The target is the acyl carrier protein from Allokutzneria.

Target sequence: MSWGAEVDAHVVPAEAGGNSQEFDLEEVMGHLREVWSEVLGHADFDNGTNFFEVGGHSVKATSMLIKLRRRVGALLPVREVFDHPTIQGLAVLVQNRIAASGSVSGPRPGRS

Starting minibinder sequence: MTDEDIEIIKKELSSMLENGGDEISKSDLEDMKEFFEEYLKKNPGNPIVIKLLKIIKKVIKKKS

Backbone model:
Amino acid sequence: MSWGAEVDAHVVPAEAGGNSQEFDLEEVMGHLREVWSEVLGHADFDNGTNFFEVGGHSVKATSMLIKLRRRVGALLPVREVFDHPTIQGLAVLVQNRIAASGSVSGPRPGRS
Amino acid sequence: MTDEDIEIIKKELSSMLENGGDEISKSDLEDMKEFFEEYLKKNPGNPIVIKLLKIIKKVIKKKS
Repeated sequence: MSWGAEVDAHVVPAEAGGNSQEFDLEEVMGHLREVWSEVLGHADFDNGTNFFEVGGHSVKATSMLIKLRRRVGALLPVREVFDHPTIQGLAVLVQNRIAASGSVSGPRPGRS
Repeated sequence: MTDEDIEIIKKELSSMLENGGDEISKSDLEDMKEFFEEYLKKNPGNPIVIKLLKIIKKVIKKKS
């Protein structure tokens, strides 16, 4: 979890000097793949697969989001899974939620 | 979490009770229980969450 995310080449160049480390999209998708495997009981999917077409439903979606929160610290409402049922779509939403809750809530940016 | 989200979850869990489906593990249900118990601490007396927790506990008991 704390595997030196600040040294990821993708994330480090952006705001590396002055801001909290944000999870890059690939990291979030990796977490989602692990959580989906845990909840679905299989790994027969990719980043574009619809959660509800491979054994997902609202209870599993809720469990998935709870497990994801433990990994990345952000929680989506379960309806977001219905609106964005793929790992790629959810990863963007999760990344945005992490950025909003973790890195910019404090400073009214001296530059805004 | 909205009332509609909770009703969807309740409907699915109720189906598990009636049909004996193994669509979610006991461990995952226990995680959900802890999550909604924590939620209720921040929103005391929420009748929708209280009802959901009762259903979660029933499904966990069935899997015991």

Every structure and every effect on binding described here is a computed prediction, not a measurement.

## Variant 1

Might Ile8Met + Met32Val be expected to make the binder hold the target more poorly?

No; it is predicted to bind far better. In the binder's first helix, Met8 rests against target Ser58 and Phe82, whereas isoleucine met Phe82 and made a backbone hydrogen bond to Ser58. In the second helix, Val32 keeps target Thr62 and Ser63 but gives up methionine's reach to Val59 and Ile66. A compact side chain may sit more easily against the target's helix, though neither change can be credited alone. This becomes the working design, the basis for comparison unless a variant improves on it.

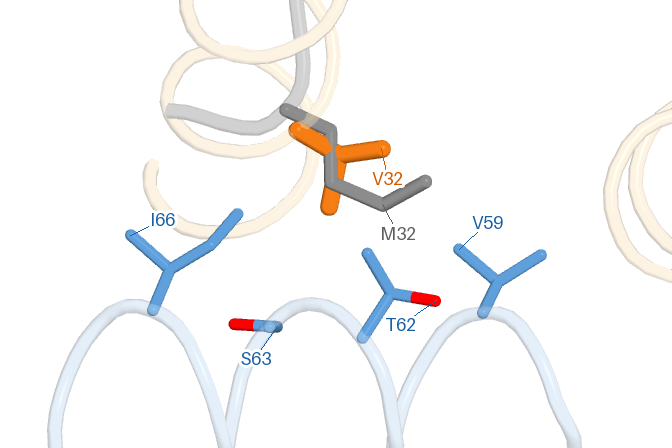
Met32Val near target Val59, Thr62, Ser63 and Ile66, with the old binder overlaid on the new pose (old side chain gray, new orange, target residues blue). The close-ups each come from a single predicted structure, whose polar contacts are dashed; the text follows the consensus of the predictions, so the two can differ.

## Variant 2

Should I worry that Met8Ile + Asp28Ala might harm binding?

Yes, binding is predicted to worsen. Ile8 recovers its backbone hydrogen bond to target Ser58, but Ala28, in the second helix, forfeits aspartate's salt bridge to target Lys67 and only grazes Ser63. The missing charge, the loss of methionine or both may be responsible.

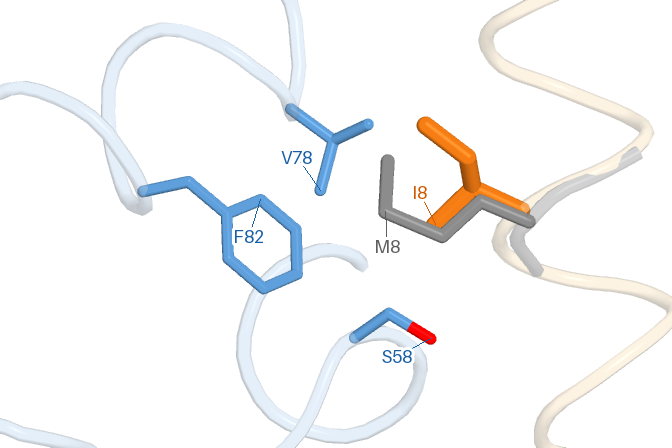
Met8Ile beside target Ser58, Val78 and Phe82.

## Variant 3

Gain, loss or no change from Phe35Trp + Glu38Asn?

A large predicted loss. In the second helix, Phe35 lies against target Ile66 and Leu75; tryptophan meets Thr62, Ile66 and Val78 instead. Asn38 brushes target Arg69, where glutamate had no lasting partner. The binder shifts, and its loop residue Ile24 leaves target Val59 and Lys60, perhaps because the larger ring needs room.

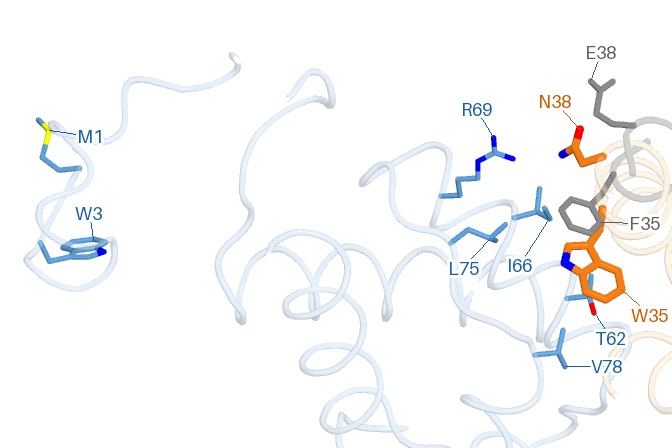
Phe35Trp + Glu38Asn with target Thr62, Ile66, Arg69, Leu75 and Val78.

## Variant 4

What does Ile24Tyr + Lys42Arg do to affinity for the target?

It sharply lowers predicted affinity. Ile24, in the loop between the binder's helices, touches target Val59 and Lys60, while tyrosine keeps only Lys60. Position 42 in the second helix has no stable contact either way, so the lost hydrophobic contact with Val59 is the likelier cause.

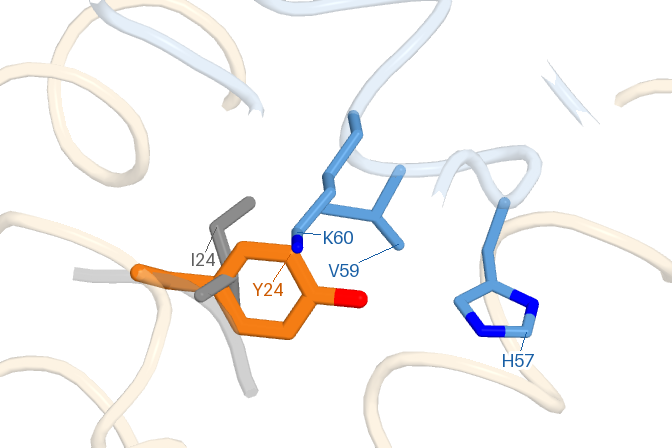
Ile24Tyr near target His57, Val59 and Lys60.

## Variant 5

Might the Leu13Ile + Phe35Met variant bind more poorly?

Yes, poorer binding is expected. Ile13, in the first helix, preserves leucine's contact with target Val59. Met35 keeps target Ile66 but exchanges Leu75 for Thr62. The binder moves, losing loop contacts with target Val59 and Lys60, while its Asp28 gains a salt bridge to Lys60 and a hydrogen bond to Ser63. These polar gains apparently fail to offset the altered packing.

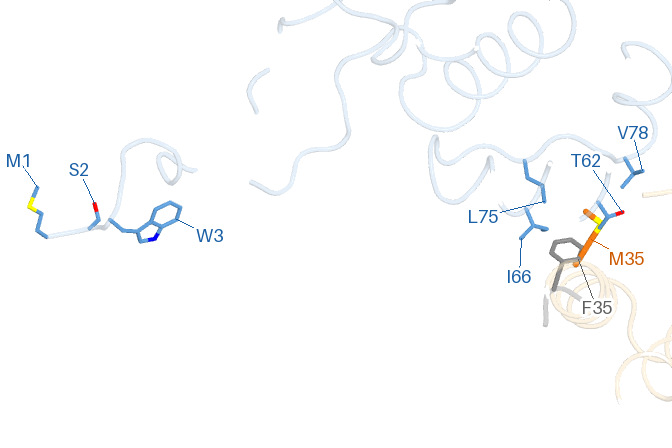
Phe35Met among target Thr62, Ile66, Leu75 and Val78.

## Variant 6

I'm worried Glu23Arg + Asp31Trp might wreck binding. Should I be?

Yes, predicted binding is far worse, and the binder cannot be placed reliably. In the working design, loop residue Glu23 lies against target Lys60, and Asp31 in the second helix forms salt bridges with target Lys67 and Arg70. Replacing these acids with a positive charge and a bulky ring probably suits this basic surface badly.

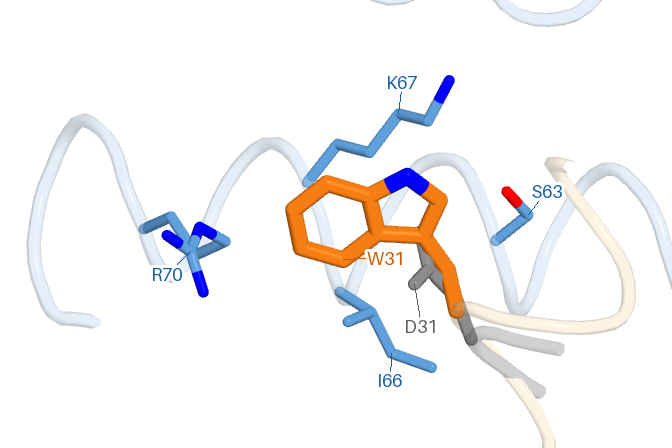
Asp31Trp with target Ser63, Ile66, Lys67 and Arg70.

## Variant 7

Is it gain, loss or no change with Asp5Asn + Met8Arg?

Loss, and a large one in the prediction. In the first helix, Asn5 gives up aspartate's contact with target Val78 and just reaches Arg79. Arg8 lies against target Ser58 and Phe82, as methionine did. Although binder Glu12 gains hydrogen bonds to target His57 and Ser58, a more positive helix may be unwelcome near Arg79.

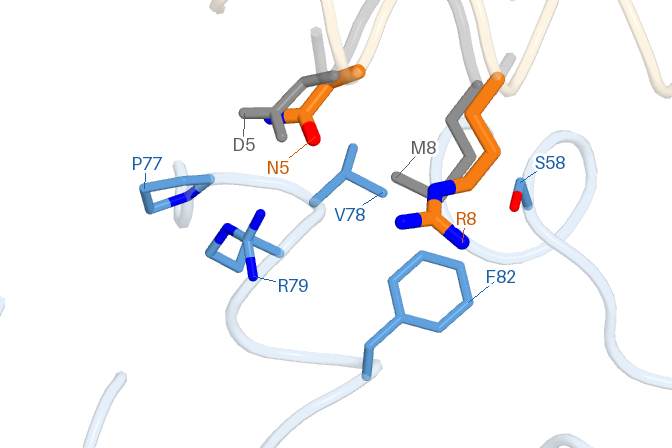
Asp5Asn + Met8Arg near target Ser58, Val78, Arg79 and Phe82.

## Variant 8

Can you tell me what Asp5Ser + Glu23Gly does to affinity?

It leaves predicted affinity about the same. Ser5 trades contact with target Val78 for a light touch on Arg79. Gly23 replaces glutamate's packing against target Lys60 with a backbone hydrogen bond, and binder Met8 gains one to target Ser58. The gains may balance the losses, and neither change is kept.

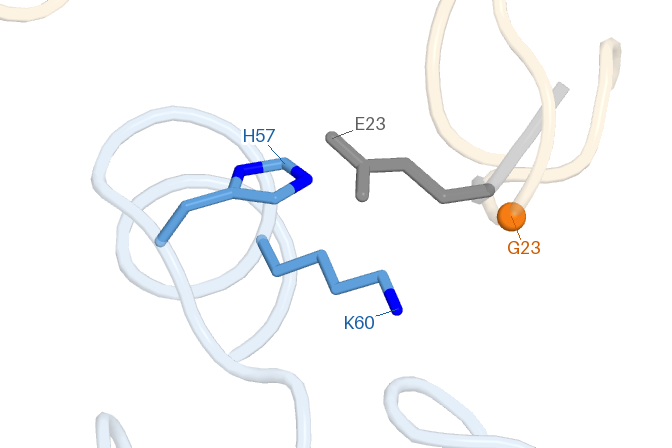
Glu23Gly beside target His57 and Lys60.

## Variant 9

Would Ile9Leu + Lys42Arg be expected to weaken binding?

Yes, weaker binding is predicted. Ile9, in the first helix, only skims target Ser58, Val59, Thr62 and Val78; leucine presses more closely on the first three. Arg42 finds no steady partner. Binder Asp22 and Phe35 gain contacts with target His57 and Arg69, respectively, while binder Glu23 leaves Lys60. These mostly added contacts do not explain the decline.

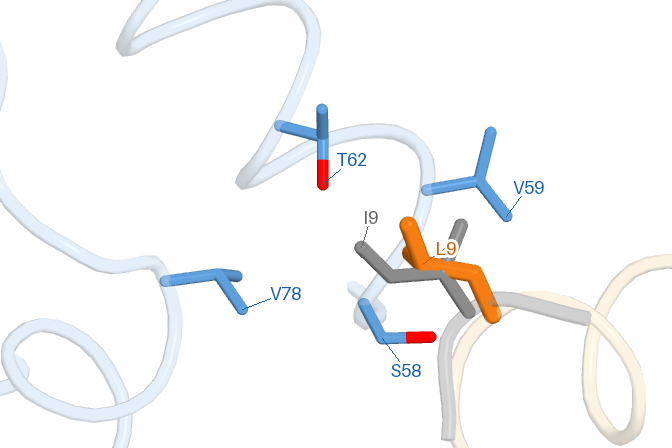
Ile9Leu among target Ser58, Val59, Thr62 and Val78.

## Variant 10

Is there reason to fear that Asp31Arg + Phe35Glu spoils binding?

Yes, computed binding is much worse, with no dependable arrangement of the complex. Arg31 puts a positive charge where aspartate paired with target Lys67 and Arg70. Glu35 puts a negative one where phenylalanine covered the target's hydrophobic Ile66 and Leu75. Repulsion and the cost of burying a charge are both plausible causes.

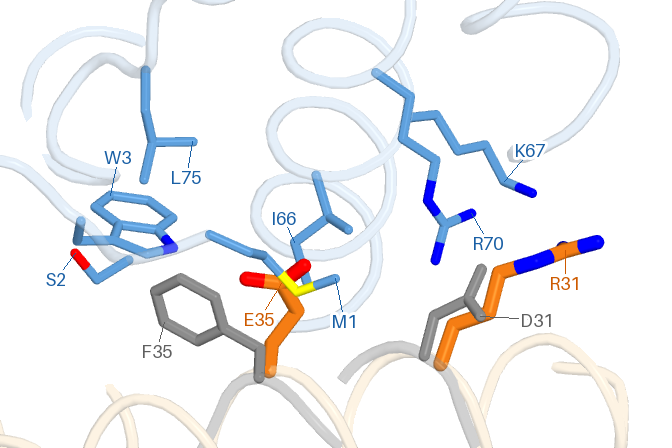
Asp31Arg + Phe35Glu overlaid on the earlier design's pose, near target Ile66, Lys67, Arg70 and Leu75.

## Variant 11

Gain, loss or no change from Met1Leu + Asp5Ala?

A predicted loss. At the binder's amino terminus, Met1 rests on target Trp3, whereas leucine only grazes Val78. Ala5 loses aspartate's contact with target Val78 and finds no replacement. This end of the binder seems less well anchored.

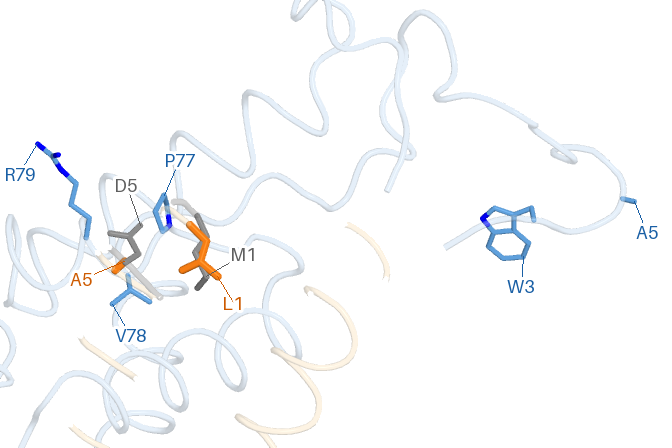
Met1Leu + Asp5Ala near target Trp3, Pro77, Val78 and Arg79.

## Variant 12

How does Ile9Thr + Val32Tyr affect affinity?

It greatly lowers modelled affinity, and the binder's placement becomes uncertain. Val32 sat against target Thr62 and Ser63, where tyrosine may be too large. Thr9 also brings a polar group to a position that lightly touched the target's hydrophobic Val59 and Val78.

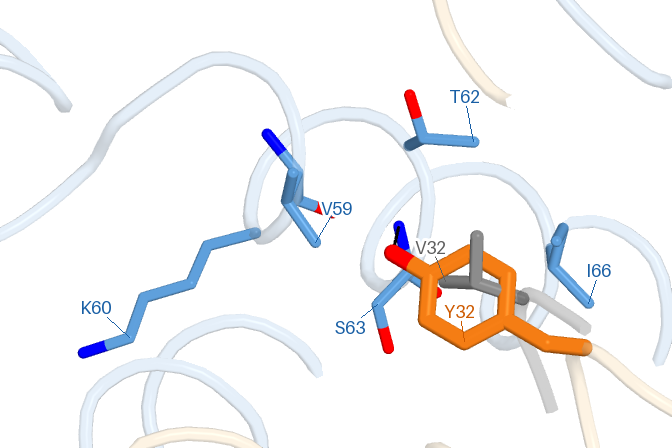
Val32Tyr with target Val59, Thr62, Ser63 and Ile66.

## Variant 13

Might Asp31Asn + Lys42Trp bind the target less well?

Yes, it is expected to. Asn31 loses the salt bridges to target Lys67 and Arg70 and merely brushes Ile66 and Lys67. Trp42, like lysine, makes no lasting contact. Since asparagine is close to aspartate in size, the result suggests that charge matters at position 31.

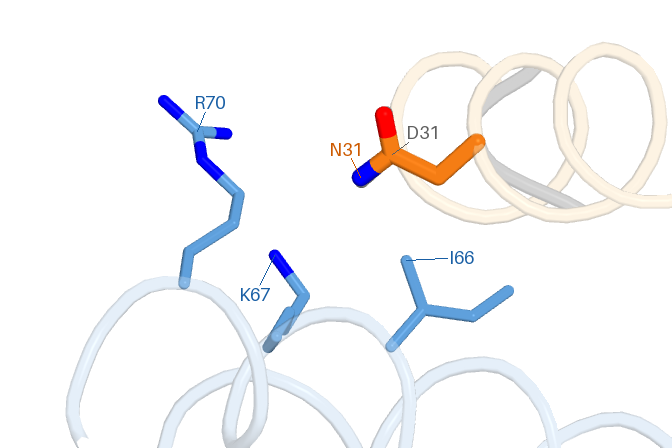
Asp31Asn beside target Ile66, Lys67 and Arg70.

## Variant 14

I'm worried Met1Ser + Glu12Gln might damage binding. Should I be?

No, the pair is predicted to enhance it. Ser1 gives up methionine's contact with target Trp3 and lightly touches Arg79. Gln12, in the first helix, lies against target His57 and Val59 as glutamate did, and a neutral amide may be easier to bury there. The binder shifts: its Asp5 gains hydrogen bonds to the backbone of target Val78 and Arg79, its Met8 gains a backbone hydrogen bond to Ser58, and its loop loses contacts with Val59 and Lys60. Either change could drive the gain, and both enter the working design.

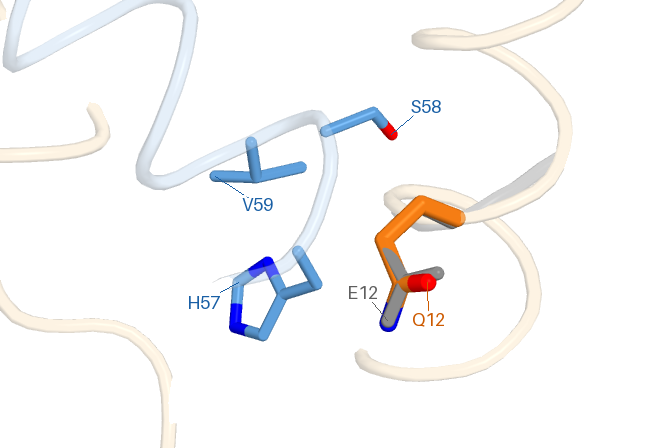
Glu12Gln beside target His57, Ser58 and Val59.

## Variant 15

Does Ser1Leu + Gln12Met bring gain, loss or no change?

A large computed loss, with no trustworthy bound position. Both changes replace polar side chains with hydrophobic ones, at sites that were near target Arg79 and against His57 and Val59, respectively. Position 12 may need a polar tip beside the histidine, but the cause remains unclear.

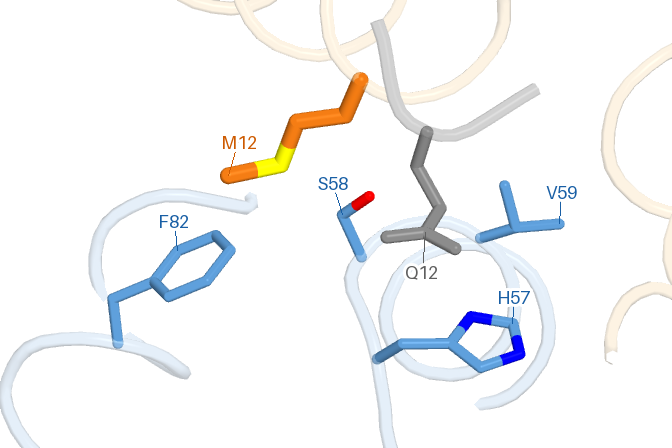
Gln12Met with target His57, Ser58, Val59 and Phe82.

## Variant 16

What does Ile9Val + Phe35Tyr do to affinity?

It lowers predicted affinity. Ile9 now rests on target Thr62, which the shorter valine only skims, along with Ser58, Val59 and Val78. Tyr35 keeps phenylalanine's contacts with target Thr62 and Ile66, adds Leu75 and Val78, and hydrogen-bonds to the Val78 backbone as binder Asp5 loses its own bond there. That exchange may gain too little to cover looser packing at position 9.

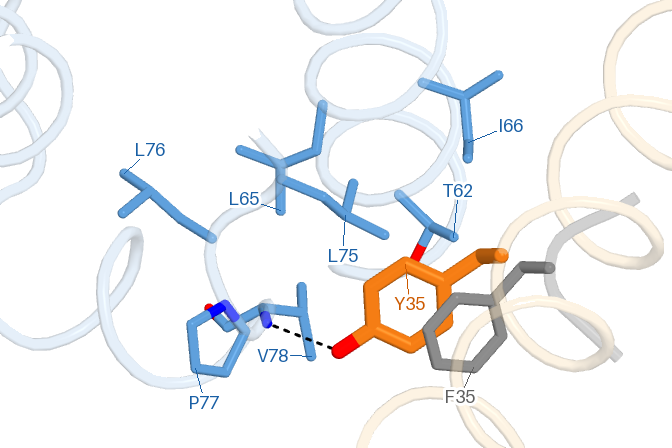
Phe35Tyr among target Thr62, Ile66, Leu75 and Val78.

## Variant 17

Might poorer binding be expected from Asp5Tyr + Ile9Asn?

Yes, far poorer binding is predicted, and no convincing complex emerges. Tyr5 removes the aspartate that hydrogen-bonded to the backbone of target Val78 and Arg79. Asn9 puts a polar amide where isoleucine met target Thr62. Together they probably unseat the first helix.

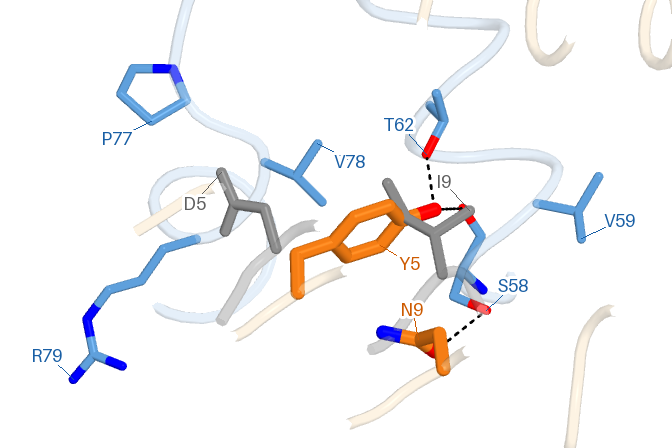
Asp5Tyr + Ile9Asn near target Val59, Thr62, Val78 and Arg79.

## Variant 18

Should I be concerned that Glu34Ile + Phe35Met might hurt binding?

No, predicted binding hardly moves. In the second helix, Ile34 surrenders glutamate's salt bridges to target Arg69 and Arg70 and settles against Ile66. Met35 keeps target Thr62 and swaps Ile66 for Val78. New hydrophobic contact may compensate for the lost charge pairs. The working design stays as it is.

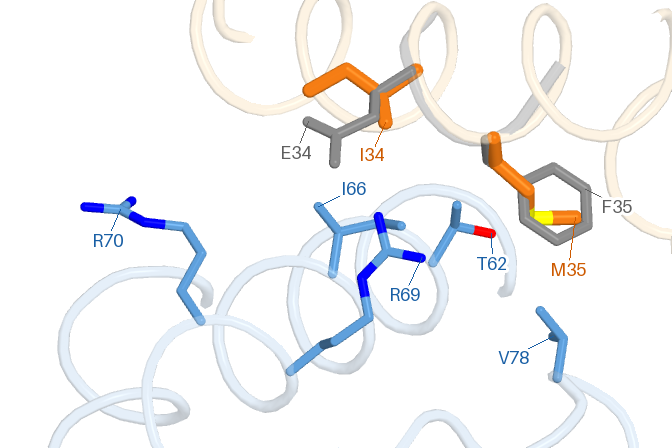
Glu34Ile + Phe35Met with target Thr62, Ile66, Arg69, Arg70 and Val78.

## Variant 19

Gain, loss or no change from Leu13Asp + Glu38Asp?

A large loss is predicted. Asp13 keeps leucine's contact with target Val59 and adds hydrogen bonds to Ser58 and the Val59 backbone, but binder Gln12 leaves target His57 and Val59 for Phe82. The shorter Asp38 loses the salt bridge that Glu38 now makes with target Arg69. A charge against hydrophobic Val59 and reduced reach at position 38 may both contribute.

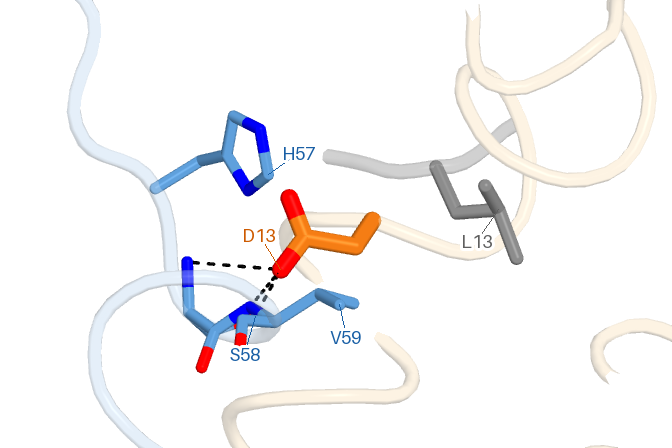
Leu13Asp beside target His57, Ser58 and Val59.

## What does this target want from a binder?

The best design overall carries Met1Ser + Ile8Met + Glu12Gln + Met32Val and is predicted to bind far better than the start, with a confidently modelled interface.

Final sequence: STDEDIEMIKKQLSSMLENGGDEISKSDLEDVKEFFEEYLKKNPGNPIVIKLLKIIKKVIKKKS

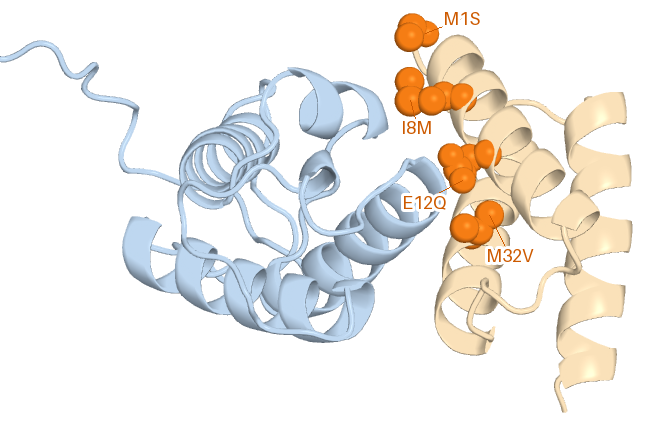
The whole final complex, with the target pale blue, the binder pale orange and side chains that differ from the start as orange spheres.

Because the changes come in pairs, preferences at single positions are inferences. On the binder's first helix, the predictions favor hydrophobic side chains: Met8 against target Arg79 and Phe82, Ile9 against Thr62, and Leu13 and Met16 against Val59. Neutral, polar Gln12 lies by target His57, while binder Glu4 pairs with Arg79 and binder Asp5 bonds to the nearby target backbone.

On the second helix, they favor compact Val32 against target Thr62 and hydrophobic Phe35 over Thr62 and Ile66, surrounded by acids. Binder Asp28 pairs with target Lys60, Asp31 with Lys67 and Arg70, Glu34 with Arg69 and Arg70, and Glu38 with Arg69. There is some latitude, since Glu34Ile + Phe35Met is tolerated, as is Asp5Ser + Glu23Gly in an earlier working design.

The predictions disfavor removing the acid at binder position 31, adding positive charge near the target's lysines and arginines, placing larger rings at 24, 32 or 35, and putting charges at 13 or 35. Every variant that replaces Ile9 or Leu13 also fares worse, even when it adds contacts.